# A minibinder against the sheet and helices of PqqD

The binder covered two adjoining surfaces of coenzyme PQQ synthesis protein D (PqqD) from Actinomycetes. One was a small β-sheet, with an open edge and a hydrophobic face bordered by charged residues. The other was a largely nonpolar patch on the neighbouring helices.

Target sequence: MEAMSKIALASHVVCRNTSGSLRMLFDRDKGVMYELNESASSVVGLLAERPQTLEELLDALTQEYDAPRNVLAEDVALLIEDFRNAGLVEVETVNREA

Starting binder, 83 residues: NEALELLEAFEEELEEEEISEERLFRLMRRFMAKLGYDFKFYRVYMGRVDEFEEEEGEEGSYTEEELRRIGREFIEILREILQ

Computed backbone of the complex, before any changes:
Amino acid sequence: MEAMSKIALASHVVCRNTSGSLRMLFDRDKGVMYELNESASSVVGLLAERPQTLEELLDALTQEYDAPRNVLAEDVALLIEDFRNAGLVEVETVNREA
Amino acid sequence: NEALELLEAFEEELEEEEISEERLFRLMRRFMAKLGYDFKFYRVYMGRVDEFEEEEGEEGSYTEEELRRIGREFIEILREILQ
Repeated sequence: MEAMSKIALASHVVCRNTSGSLRMLFDRDKGVMYELNESASSVVGLLAERPQTLEELLDALTQEYDAPRNVLAEDVALLIEDFRNAGLVEVETVNREA
Repeated sequence: NEALELLEAFEEELEEEEISEERLFRLMRRFMAKLGYDFKFYRVYMGRVDEFEEEEGEEGSYTEEELRRIGREFIEILREILQ
């Protein structure tokens, strides 16, 4: 995933805060509900504010979590790939340079 | 309308004394089926980060308070959809 790629929640996804920092996603097209744990909720919360690059996500998450940046990067990348495959996020490269 | 009446019934059932994960999700599936959805529910974790944050004890179960909040937020999602 390129550092310039933007990650955004798909337009058909509803995000709501359930308890404390916890969030749920609802896919309006498929009728599927996702309940997120605290760490996954932090990632989705950032995306719900605006589209983000991976670096922007990691910059914010390293301020909240003691996990090393490389551990955060691995988990976030896996989460985004899973969400993209499920249709919950869209990833677009903002700039192309040959 | 009929969808809103069903939502009110769901709200009343949610406030009853007994609530379990099985009962809550059975109720949620029943209401989503009446709206034409094949409702599914998944939990999502970031496993390696969670190990550093010591979140192991929360996997696989919900407290009663958590179940009621899930139900309330589900109701609010339905209200948004039914508008």

At the outset, a binder strand paired with the target's edge from Gly31 to Glu35. Two binder helices lay against the sheet around target Phe26 and Met33, while a loop reached across to target Leu72, Asp75 and Leu79. Each candidate was made from the best design so far, called the baseline, and compared with it. All structures and outcomes here are computed predictions, plausible but untested by experiment.

## 1. Isoleucine 81 to valine

Ile81, near the end of the binder's third helix, rested on target Phe26. Shortening it by one carbon was predicted to be strongly beneficial, and this candidate became the baseline.

Val81 still touched Phe26, but the binder shifted. Its Phe25, Met28 and Met32 gained contacts with target Glu35, Met24 and Met33, respectively, while its Tyr37 lost a hydrogen bond to the target backbone. The smaller side chain may have let the helices settle better against the sheet.

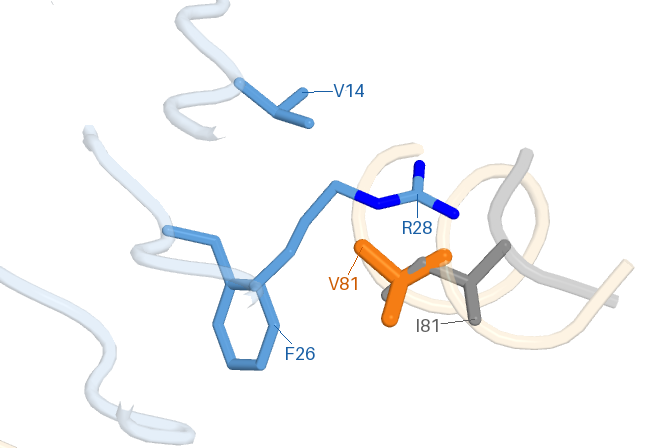
Isoleucine 81 (gray) to valine (orange), with target Val14, Phe26 and Arg28 in blue. Each close-up shows one of several predicted models, with close polar atoms joined by dashes; some don't hold up in repeat predictions, and the text doesn't count them.

## 2. Phenylalanine 41 to tyrosine

Phe41, on the binder strand, lay against target Glu35. The swap was predicted to be beneficial and was kept. Tyr41 had the same partner, and its hydroxyl may suit that polar neighbourhood, although no new hydrogen bond appeared.

By now the strand sat two residues out of its starting register, probably following the earlier shift. Binder Asp38 had taken over from Lys40 in pairing with target Gly31 and Met33.

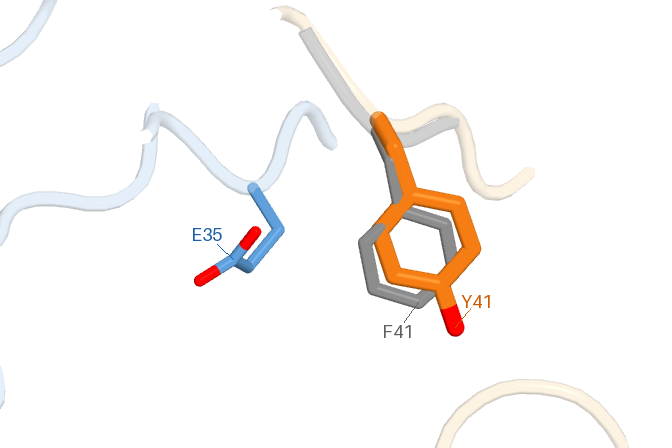
Phenylalanine 41 to tyrosine, beside target Glu35.

## 3. Tyrosine 45 to arginine

In the loop after the strand, binder Tyr45 only grazed target Asn37, Ser39 and Asp75. Arginine was predicted to be deleterious and was dropped. It packed against Asn37, but binder Tyr42 lost its contacts with target Ala40, Leu79 and Asp82. The cost probably came from dislodging that nearby ring.

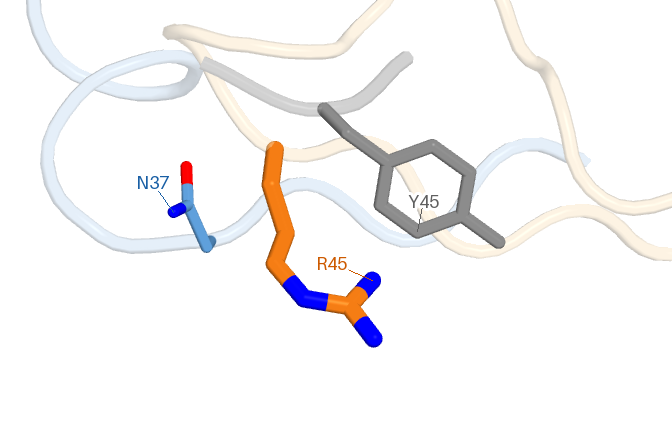
Tyrosine 45 to arginine near target Asn37, with the old binder laid onto the new pose.

## 4. Tyrosine 37 to serine

Just before the strand, binder Tyr37 leaned on target Phe26 and Gly31. This swap was predicted to be strongly deleterious, so tyrosine stayed. Ser37 found no lasting partner, the binder moved, and its Asp38 lost the backbone hydrogen bonds to target Gly31 and Met33. The large ring seems to have held this end of the strand in register.

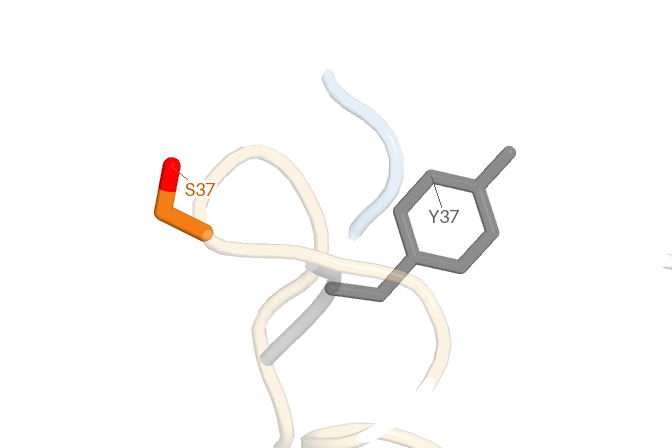
Tyrosine 37 to serine, with the old binder laid onto the new pose and no target residue close enough to draw.

## 5. Tyrosine 37 to asparagine and tyrosine 62 to lysine

Two binder loop residues changed together: Tyr37, which touched target Phe26 and Gly31, and Tyr62, which touched target Leu22. The pair was predicted to be strongly deleterious and was discarded. The binder could not be placed reliably, leaving no contacts to interpret. Losing the ring at 37 would fit the serine result, but neither swap can be blamed alone.

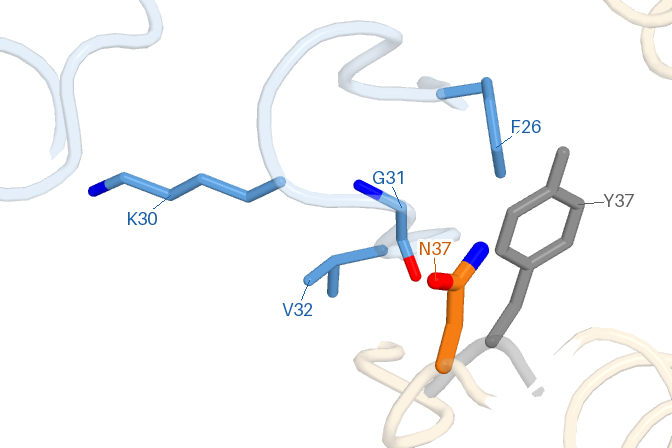
Tyrosine 37 to asparagine, laid onto the earlier pose beside target Phe26, Lys30, Gly31 and Val32.

## 6. Valine 81 to tryptophan

Binder Val81 sat against target Phe26. Tryptophan there was predicted to be strongly deleterious, and valine was retained. The indole still reached Phe26, but binder Tyr37 lost its own contact with that ring, and a new salt bridge from binder Glu80 to target Arg16 evidently did not compensate. With valine also preferred to isoleucine, crowding is the likely explanation.

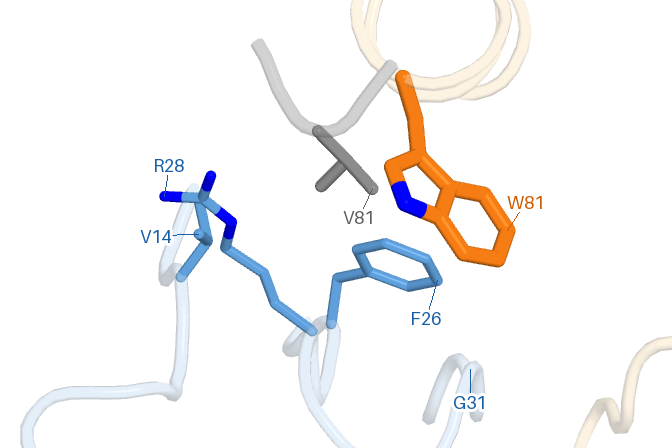
Valine 81 to tryptophan, among target Val14, Phe26, Arg28 and Gly31.

## 7. Lysine 40 to arginine and tyrosine 62 to arginine

Binder Lys40 lay across target Val32 and Tyr34, its backbone paired with Met33 and Glu35, while binder Tyr62 touched target Leu22. Together the swaps were predicted to be beneficial, and both entered the baseline.

Arg40 reproduced the lysine's contacts, and Arg62 traded Leu22 for a salt bridge with target Glu35. That charge pair is a plausible source of the gain, though neither swap was tested separately.

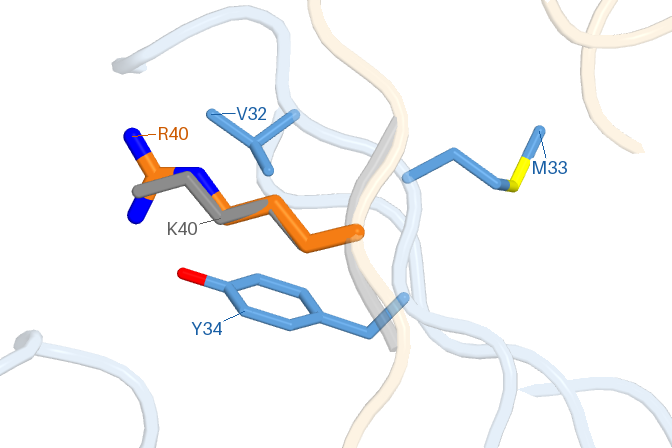
Lysine 40 to arginine, alongside target Val32, Met33 and Tyr34.

## 8. Tyrosine 42 to phenylalanine

At the end of the binder strand, Tyr42 nestled among target Leu36, Ala40, Leu79 and Phe83 and hydrogen-bonded to Asp82. Its backbone paired with target Glu35 and Asn37. Removing the hydroxyl was predicted to be strongly deleterious, and the baseline stood.

Phe42 lay instead on target Val32 and Tyr34 and paired with Met33 and Glu35, as in the starting register. The bond to Asp82 had probably helped hold the ring against the target's helices.

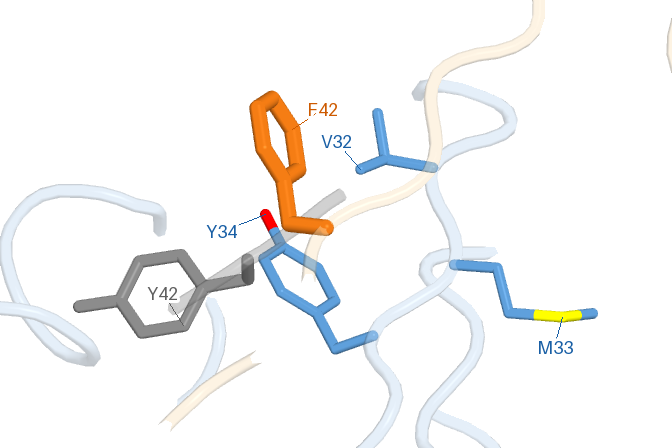
Tyrosine 42 to phenylalanine near target Val32, Met33 and Tyr34, with the old binder laid onto the new pose.

## 9. Valine 44 to leucine

Val44, in the binder loop, touched target Ser39, Ala40 and Leu79 and made a backbone hydrogen bond to Asn37. Leucine was predicted to be neutral and was not adopted. It kept all those contacts, suggesting room for an extra carbon, although binder Tyr42 and Met46 each lost some packing.

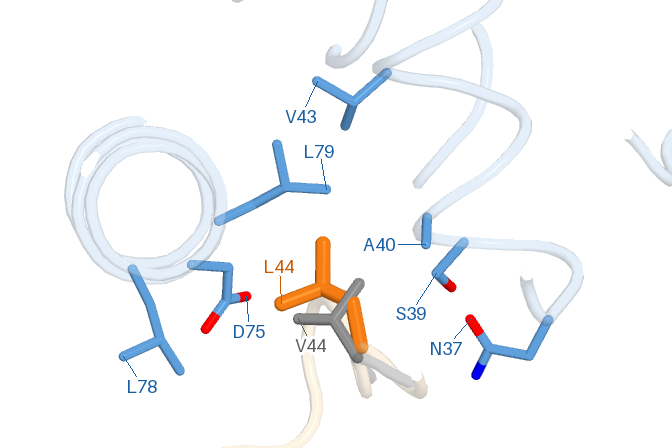
Valine 44 to leucine, with target Asn37, Ser39, Ala40, Val43, Asp75, Leu78 and Leu79.

## 10. Glutamate 2 to arginine

Glu2, in the binder's first helix, made no persistent contact with the target. Reversing its charge was predicted to be neutral, leaving the baseline unchanged. Arg2 was equally unengaged, presumably too far from the interface to matter.

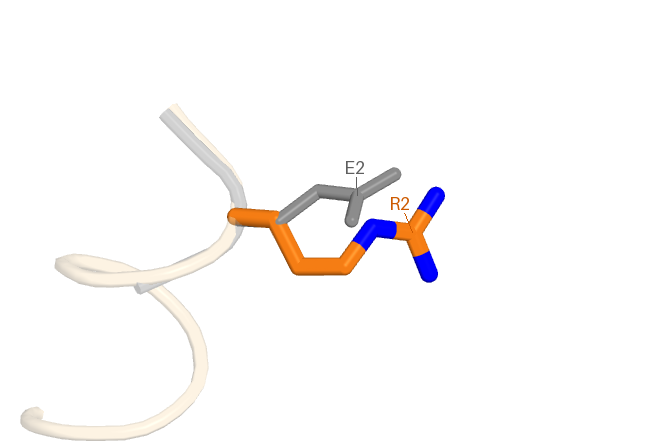
Glutamate 2 to arginine, with no target residue near enough to draw.

## 11. Glutamate 73 to alanine

From the binder's third helix, Glu73 formed a salt bridge with target Arg16 and touched Thr18. The truncation was predicted to be deleterious and was rejected. Ala73 kept only Thr18, and binder Met28 and Phe39 came away from target Met24. Although binder Glu80 picked up Arg16, the original bridge may have seated the helices better.

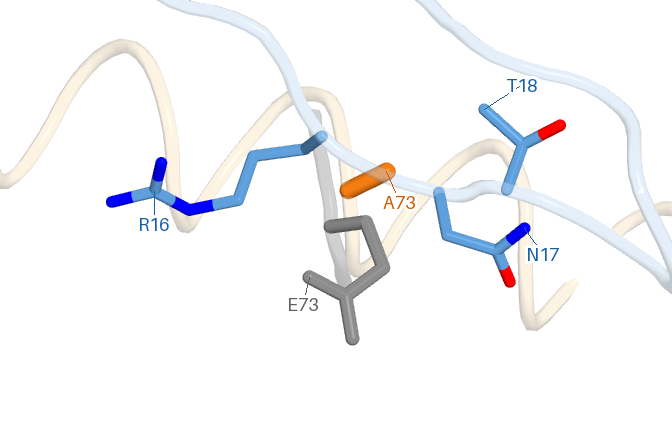
Glutamate 73 to alanine, facing target Arg16, Asn17 and Thr18.

## 12. Valine 49 to methionine

Binder Val49 just brushed target Ala67 from the loop. This candidate was predicted to be neutral, so valine remained. Despite its length, methionine found no stable contact, and there was apparently little to lose here.

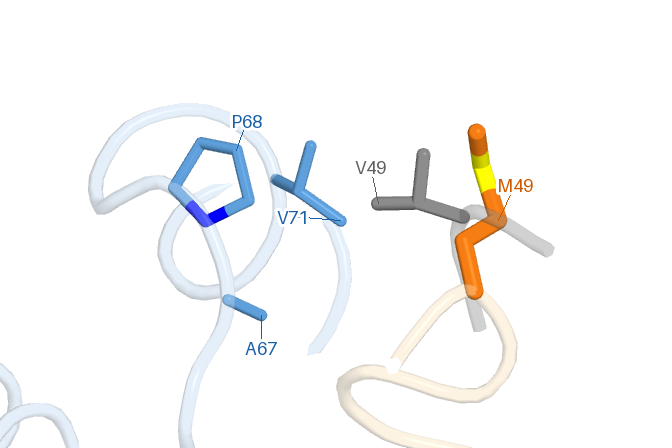
Valine 49 to methionine, near target Ala67, Pro68 and Val71.

## 13. Methionine 32 to isoleucine

Met32, on the binder's second helix, spanned target Phe26 and Met33. Isoleucine was predicted to be deleterious and was set aside. It held Met33 but lost Phe26, probably because a shorter, β-branched side chain lacks methionine's flexible reach.

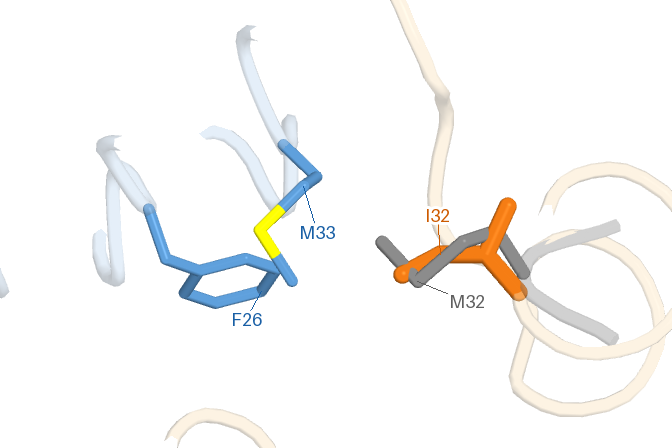
Methionine 32 to isoleucine, with target Phe26 and Met33.

## 14. Phenylalanine 39 to leucine and valine 44 to threonine

On the binder strand, Phe39 covered target Met24, Met33 and Glu35, while binder Val44 met target Asn37, Ser39, Ala40 and Leu79. The combination was predicted to be deleterious and was not kept.

Leu39 reached only Met33, Thr44 preserved the valine's contacts, and binder Tyr42 lost target Leu36. Thinner coverage of the sheet could explain the result, but so could a hydroxyl placed beside nonpolar Leu79.

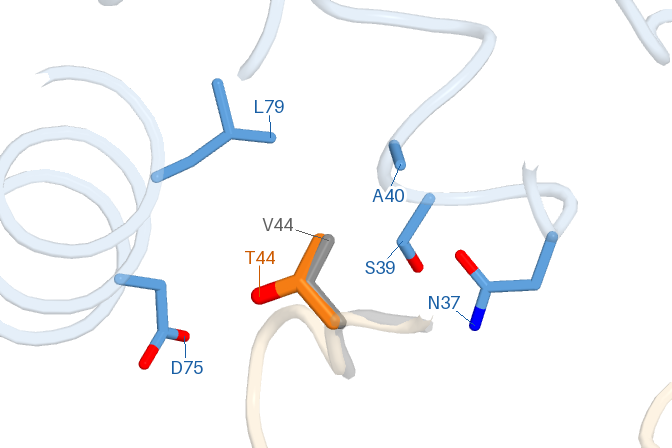
Valine 44 to threonine, with target Asn37, Ser39, Ala40, Asp75 and Leu79.

## 15. Tyrosine 45 to glutamate

Binder Tyr45 still skimmed target Asn37, Ser39 and Asp75. The swap was predicted to be neutral, and tyrosine stayed. Glu45 made only glancing contact with Ser39 and Asp75. The ring therefore seemed dispensable, and the earlier penalty probably reflected something particular to arginine.

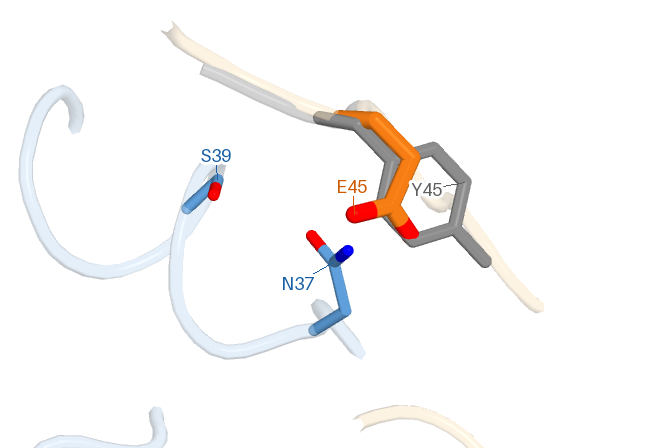
Tyrosine 45 to glutamate, beside target Asn37 and Ser39.

## 16. Glutamate 66 to aspartate

Glu66, in the binder's third helix, lightly touched target Ser19. Aspartate was predicted to be neutral and was not carried forward. It grazed Thr18 and Ser19, so a shorter acid apparently mattered little at the rim.

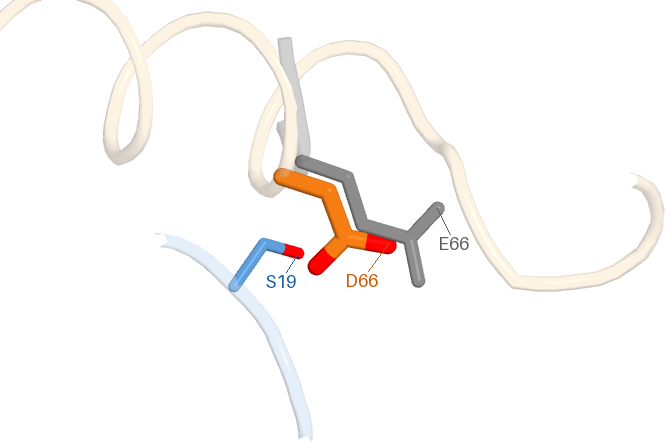
Glutamate 66 to aspartate, near target Ser19.

## What PqqD wants from a binder

The best design was candidate 7, predicted to be far better than the start. It carried isoleucine 81 to valine, phenylalanine 41 to tyrosine, lysine 40 to arginine and tyrosine 62 to arginine.

Final binder: NEALELLEAFEEELEEEEISEERLFRLMRRFMAKLGYDFRYYRVYMGRVDEFEEEEGEEGSRTEEELRRIGREFIEILREVLQ

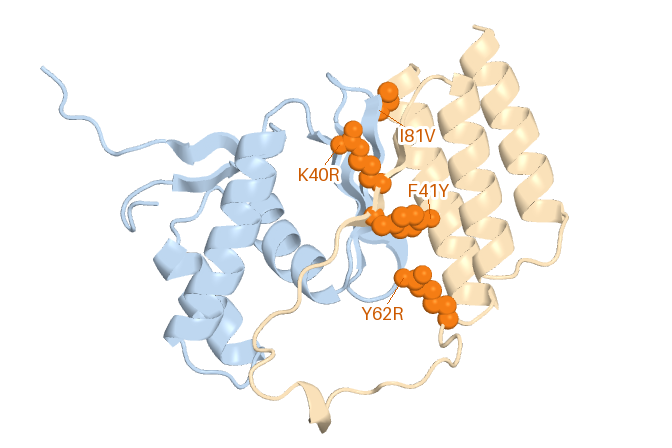
The final complex, with the target pale blue, the binder pale orange and the side chains changed from the start as orange spheres.

The predictions favor a binder strand paired with the target's edge through positions 38, 40 and 42, with a tyrosine at each end. Binder Tyr37 rests on target Phe26, and binder Tyr42 sits against the helices with its hydroxyl bonded to target Asp82. Beyond it, position 44 accepts valine or leucine.

Over target Met24, Phe26 and Met33, they favor carefully sized hydrophobic side chains: a small valine at 81, a flexible methionine at 32 and probably an aromatic ring at 39. Around that patch, they favor binder Glu73 opposite target Arg16, with binder Tyr41 and probably Arg62 beside target Glu35.

The changes to avoid are bulk at 81, arginine at 45, and loss of the ring at 37, the hydroxyl at 42 or the acid at 73. Binder positions 2, 49 and 66, which made little or no contact, appeared indifferent to the swaps tried.